The starting design is a 64-residue helical minibinder lying across a protein from Streptomycetaceae that contains an Immunity protein 63 domain. Its second helix rests on the target's helices, while the following loop and third helix meet a pair of target strands. Every structure and outcome here is a computed prediction, and none comes from the bench.

Target sequence: MTDEERAATRGYLEDEMVRLGRLAGIAPGRLPGFTPRDGAYPFIEVGADGELRYLAYERGRKVLERVTHDPEDVLYWAFQDATFEAAGVWARSRPQDGEPFRVTLWRRQFALLHTLRPAWARRRRADLIASFRDPDDVRLVPELPPTAPPRS

Starting binder: MRDYVDELLDKIEYGEVDISKLSDETFYRIGRLIAYYENPEGWNYTEKDIIELKKELAEAIKKE

Predicted starting complex, target first:
Amino acid sequence: MTDEERAATRGYLEDEMVRLGRLAGIAPGRLPGFTPRDGAYPFIEVGADGELRYLAYERGRKVLERVTHDPEDVLYWAFQDATFEAAGVWARSRPQDGEPFRVTLWRRQFALLHTLRPAWARRRRADLIASFRDPDDVRLVPELPPTAPPRS
Amino acid sequence: MRDYVDELLDKIEYGEVDISKLSDETFYRIGRLIAYYENPEGWNYTEKDIIELKKELAEAIKKE
């Protein structure tokens, strides 16, 4: 991958993050950049080999590295993180009677992801369910928002 | 391990930690820890890192 191809890939990712961020109400400063920011804030590297790296450093040490060749994976990781944060801010200000905080957060996150790409909401819900050690906790996971208005 | 995350979430739900009083930075750090516990693949935290993060988080929560 040439320097110009890497720059084009960074430009695509940046433009898509700005566009999708606007749809979700997420400021660009809350999305990954392309240079390190300490404190486990994710950033993206486009490698000469065509690999896309989703990275984070904490106290000068690399504490996160995910690798893919698919820009869609990078965008998913970015928005999974950003919508979790946005959903957390939203849920902290809007307690729901009889609903645990984490359920309120998940419901909001699924709604945000669904607005961006319904497949991302499905992926996040599936990944969340797979993360549970106690199968009874799956009962807490909200249903996904409905898809676009159906034909019959 | 899910045990720490589950305990923290229980404290929030039962009102032992008032989530609305946490700074945005403290909540962001809670979120990073949750992400690690949900899917540790790709994360490179050592056991010492986790102990230190838990200690710092507990101290931040106490002050808030």

Each round mutates the parent, meaning the best design so far. Mutated positions are always the binder's.

We begin with R2N/E13W. Arg2 only grazes the target's Ser131 and Arg133, and Glu13, in the first helix, rests on its Pro100. With these mutations, predicted affinity holds steady. Asn2 finds no lasting partner, while Trp13 packs against the target's Phe84, Phe101, Arg102 and Leu105. The binder's Asp3 loses its salt bridge to target Arg133, which may offset the added packing.

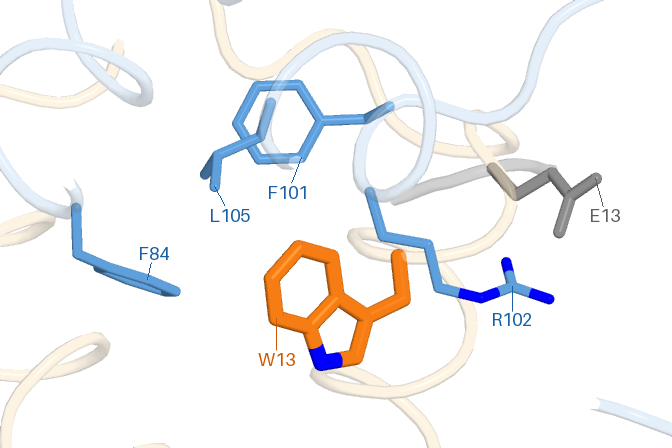
E13W near target Phe84, Phe101, Arg102 and Leu105, with the old binder overlaid on the new pose (old side chain gray, new orange, target residues blue). Each close-up shows one of several predicted models, with close polar atoms joined by dashes; a bond that most other predictions lack is treated as absent in the text.

Next is D6G/E56L. Asp6 has no regular target contact, and Glu56, in the third helix, forms a salt bridge with target Arg59. The pair leaves an equally good binder in the model. Gly6 stays out of contact and Leu56 merely brushes Arg59, so that bridge looks dispensable, though a new one from binder Arg29 to target Glu58 could be compensating.

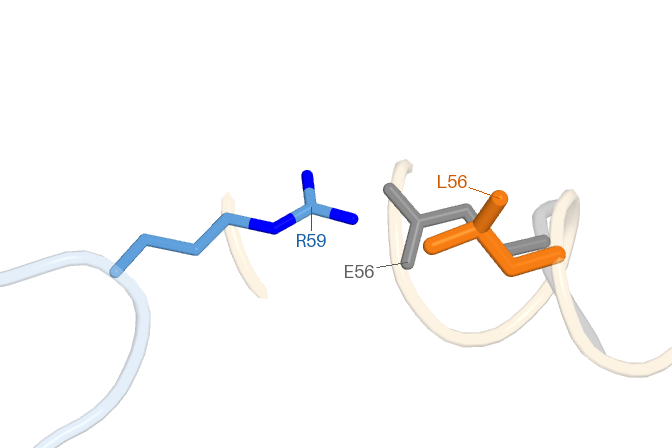
E56L beside target Arg59.

R2Y/L53Q changes the loosely placed Arg2 and a third-helix leucine that skims the target's Glu58 and Arg59. The way I see it, this is a non-event for predicted binding. Tyr2 makes no stable contact and Gln53 only skims Glu58, so both positions seem peripheral.

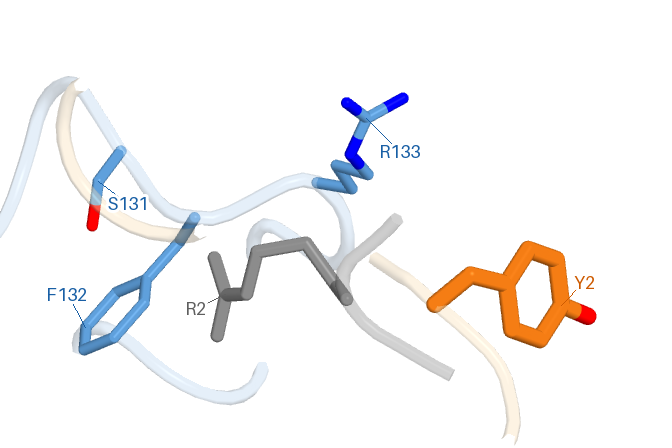
R2Y with target Ser131, Phe132 and Arg133.

R32A/E38T alters the second helix, where Arg32 lies against target Ala40 and Glu38 pairs with target Arg124. Carrying both, the binder is expected to attach far less firmly. Ala32 loses contact, and Thr38 touches the target's Leu128 and Ser131 but cannot replace the salt bridge. Either loss could be responsible.

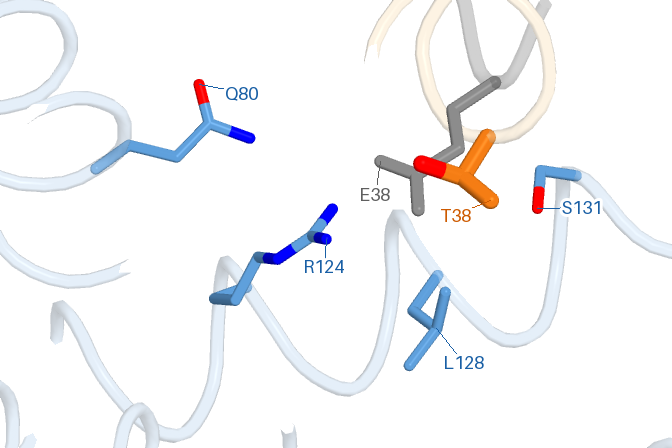
E38T among target Gln80, Arg124, Leu128 and Ser131.

E38P changes that same partner of Arg124 on its own. Computed affinity falls sharply. Pro38 holds no target contact, and the binder's Arg32 slips off target Ala40. Proline may distort the helix end, but both replacements at 38 remove the acid, which suggests the charge pair matters.

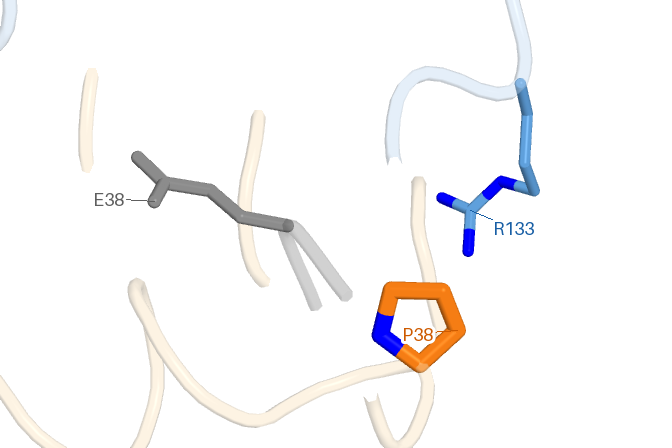
E38P with target Arg133, the old binder overlaid on the new pose.

R2K keeps the positive charge at the position grazing target Ser131 and Arg133. It leaves the binder about as strong in the prediction. Like asparagine and tyrosine, lysine settles on nothing, so this terminus probably contributes little.

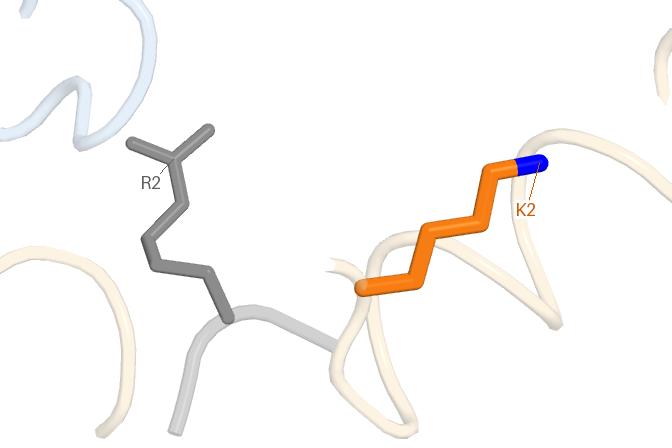
R2K, the old binder overlaid on the new pose, with no target residue near enough to draw.

F27V/R29Y returns to the second helix. Phe27 packs against the target's Gly88, Arg92 and Phe101, and Arg29 sits near the like charge of target Arg59. I read this as a large loss for modelled binding. The model cannot place the variant reliably, so there are no new contacts to interpret. Valine is short and a poor helix former, but Tyr29 may share the blame.

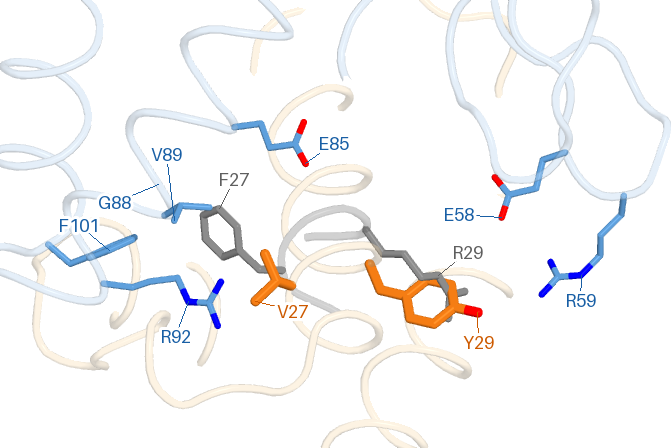
F27V/R29Y overlaid on the earlier pose, with target Glu58, Arg59, Gly88, Arg92 and Phe101.

F27Y/L53F adds a hydroxyl to that same ring and enlarges Leu53, which lightly touches target Glu58 and Arg59. This binder is predicted to hold on much less firmly. Tyr27 keeps only the Gly88 contact, and Phe53 has no steady partner. Since position 53 tolerated glutamine, I suspect the longer, more polar tyrosine fits badly, though this round cannot separate the two.

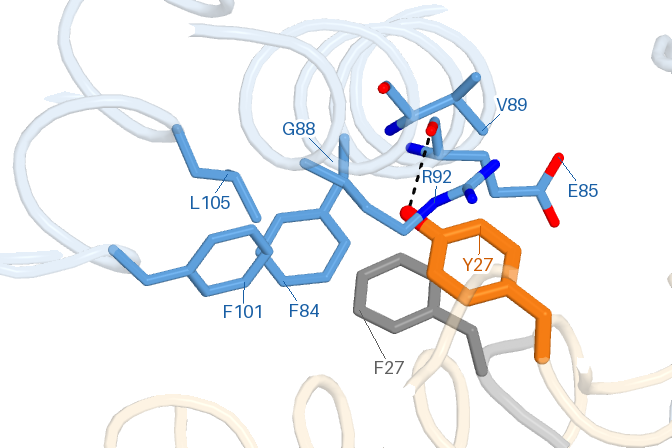
F27Y facing target Gly88, Val89, Arg92 and Phe101.

In S23E/D49E, loop residue Ser23 starts at the fringe of target Arg92, and Asp49, in the third helix, forms a salt bridge with target Arg61. Predicted affinity stays level. Glu23 remains marginal, while Glu49 keeps the bridge and packs against Arg61. That site apparently accepts either acid.

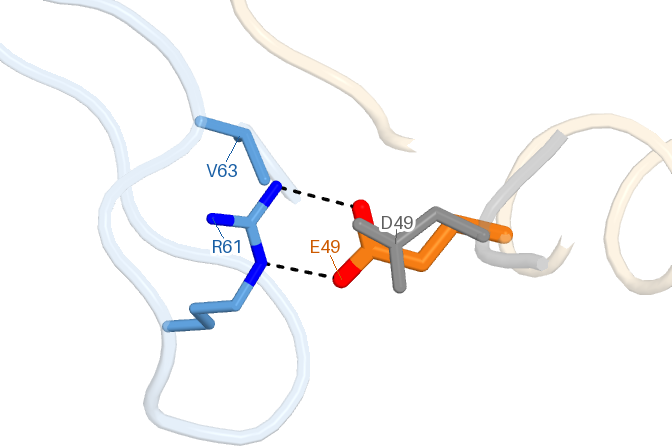
D49E beside target Arg61 and Val63.

D24E lengthens the acid that pairs with target Arg92 at the start of the second helix. It leaves a weaker binder in the model. Glu24 hardly reaches Arg92 and the bridge is gone, presumably because the extra carbon misplaces the carboxylate.

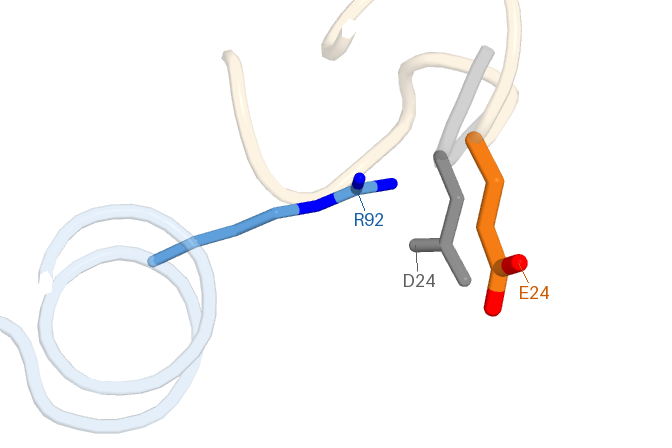
D24E beside target Arg92.

D24S swaps the same Arg92 partner for a small neutral residue. As I see it, this is a loss for predicted binding. Ser24 also forms no bridge. Together with glutamate, it suggests that this position needs both aspartate's charge and its length.

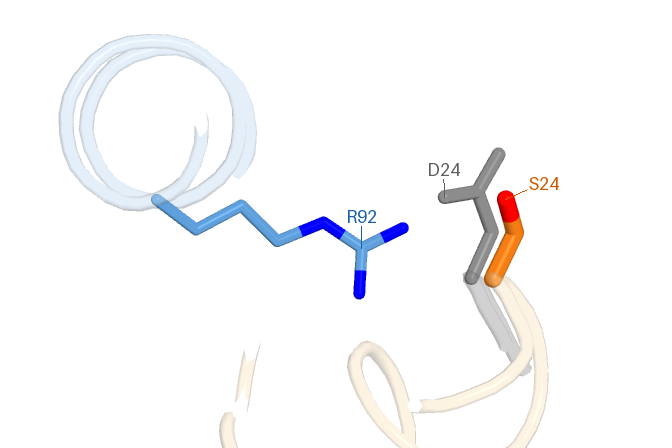
D24S beside target Arg92.

F27L puts an aliphatic side chain where the ring meets target Gly88, Arg92 and Phe101. Carrying it, the binder is expected to attach more firmly, and it becomes the parent. Leu27 gives up Phe101 but packs on Gly88, Val89 and Arg92, while the binder's Glu13 gains hydrogen bonds to the backbone of target Phe101 and Arg102. Leucine may suit this surface by being less bulky than the rings and reaching farther than valine.

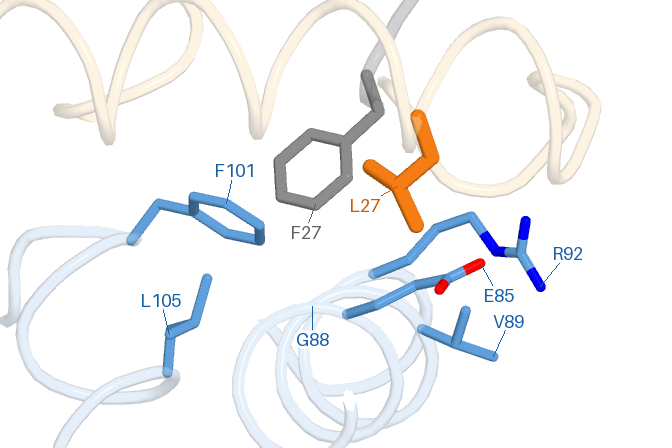
F27L facing target Gly88, Val89, Arg92 and Phe101.

I19V trims a loop residue that lies against the target's Arg92 and Phe101. Modelled affinity falls. Val19 retains Arg92 but loses Phe101, and the binder's Glu13 drops its hydrogen bond to target Arg102. Isoleucine's extra carbon probably provides the reach needed for nonpolar packing on that ring.

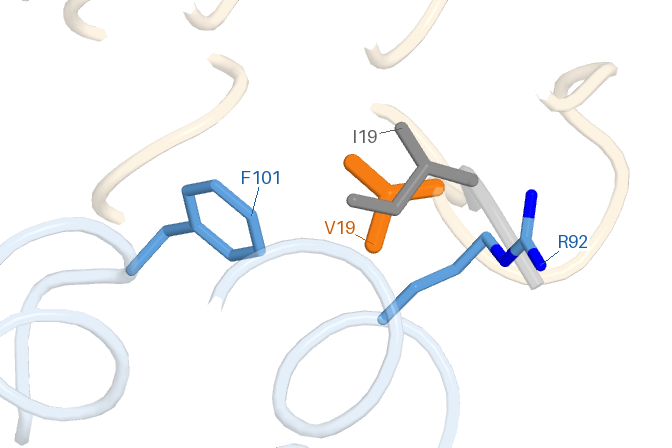
I19V with target Arg92 and Phe101.

A35K extends a second-helix alanine that just grazes target Phe84. It leaves a stronger binder in the prediction and is carried forward. Lys35 packs on Phe84 and forms a salt bridge with target Asp81. Lysine likely fits because its hydrocarbon stem can cover the ring while its charged tip reaches the acid.

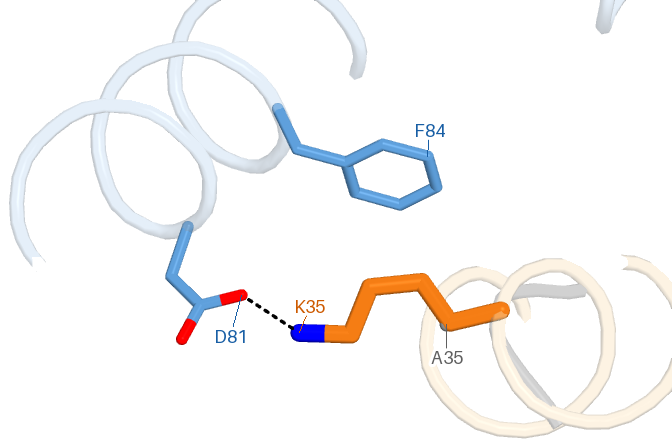
A35K with target Asp81 and Phe84.

G31L/G42A replaces two glycines, one in the second helix near target Phe84 and one in the following loop near target Leu64, both in only faint contact. To my eye, predicted binding is unmoved, and the parent stays. Leu31 packs against the target's Phe84, Glu85, Gly88 and Phe101, while Ala42 remains marginal. The binder's Glu13 loses its hold on the target's Pro100 to Arg102 stretch, possibly cancelling a benefit.

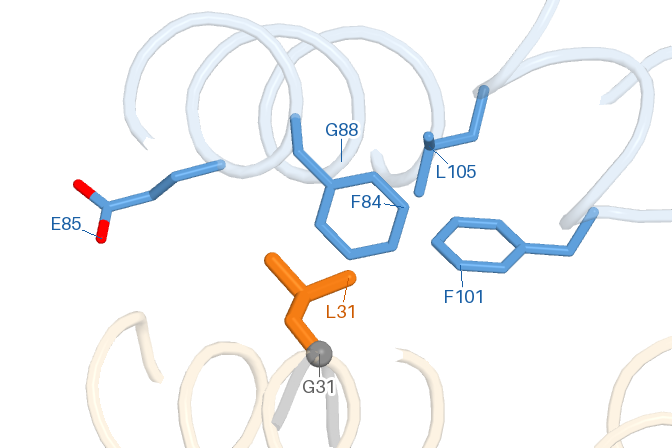
G31L among target Phe84, Glu85, Gly88 and Phe101.

I19E puts a charge on the residue lying against target Arg92 and Phe101. This binder is predicted to attach far less firmly. Glu19 touches Arg92 without forming a salt bridge and, like valine, loses Phe101. The binder's Leu22 and Asp24 also lose their bonds to Arg92, so an acid here seems to unsettle the surrounding loop.

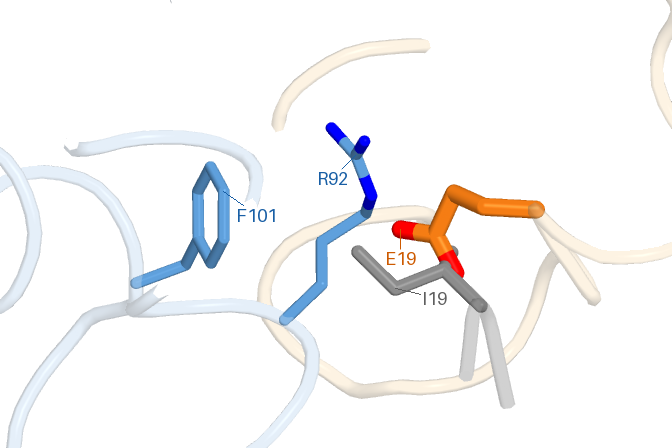
I19E with target Arg92 and Phe101.

Y4K/G31L changes Tyr4, a first-helix residue with no lasting target contact, and again Gly31 beside target Phe84. Computed affinity rises, and both mutations join the parent. Lys4 stays off the target, Leu31 again packs on Phe84, Glu85, Gly88 and Phe101, and this time the binder's Glu13 keeps its contacts. Leucine plausibly fills a gap and steadies the helix, but it was never tried alone, so I cannot give it sole credit.

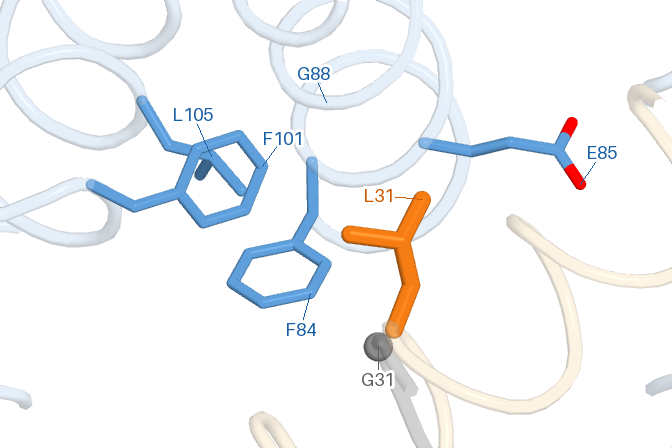
G31L among target Phe84, Glu85, Gly88 and Phe101.

Y14V shrinks a first-helix residue resting on target Pro100. It leaves an equally good binder in the model. Val14 no longer holds a contact, suggesting that the tyrosine's packing adds little.

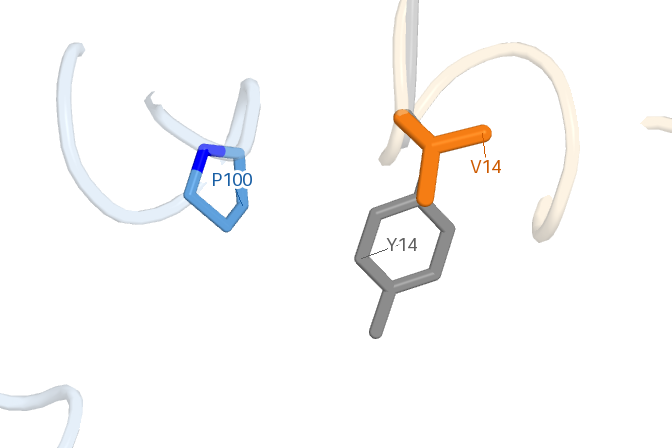
Y14V near target Pro100.

E56D shortens the acid that pairs with target Arg59 while sitting close to the like-charged Glu58. I would call it neutral for predicted binding. Asp56 keeps the bridge and avoids Glu58, but as with leucine earlier, this position seems to have little influence.

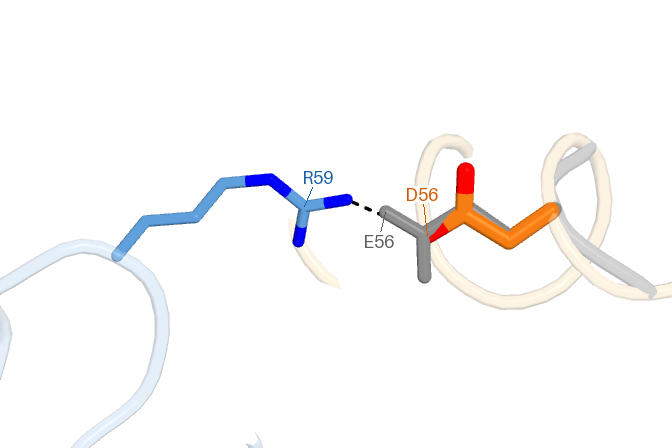
E56D beside target Arg59.

The best design overall is the starting binder with Y4K/F27L/G31L/A35K. It is predicted to bind far better than the start, with a confidently modelled interface.

Final binder: MRDKVDELLDKIEYGEVDISKLSDETLYRILRLIKYYENPEGWNYTEKDIIELKKELAEAIKKE

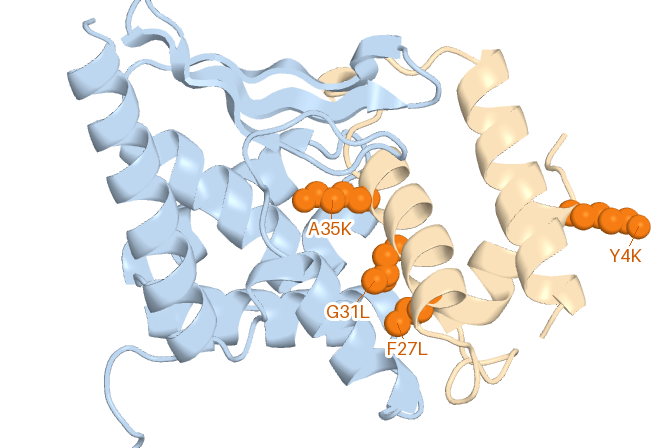
The final complex, with the target pale blue, the binder pale orange and side chains that differ from the start as orange spheres.

For this target, the predictions favor nonpolar packing around its Phe84, Gly88, Val89 and Phe101, with well-placed charges at the rim. On the binder, that means leucine at 27, isoleucine at 19 and probably leucine at 31. They also favor aspartate at 24 for target Arg92, lysine at 35 for Asp81 and Phe84, and glutamate at 38 for Arg124. In the final model, binder residues 43 to 45 and an acid at 49 hold the target strand bearing Arg61, Val63 and Leu64, while binder positions 2, 14 and 56 look forgiving.

The predictions argue against shortening or charging position 19, replacing Asp24 even with glutamate, and putting proline at 38. Valine or tyrosine at 27 and threonine at 38 also look risky, though each was tried only alongside another mutation.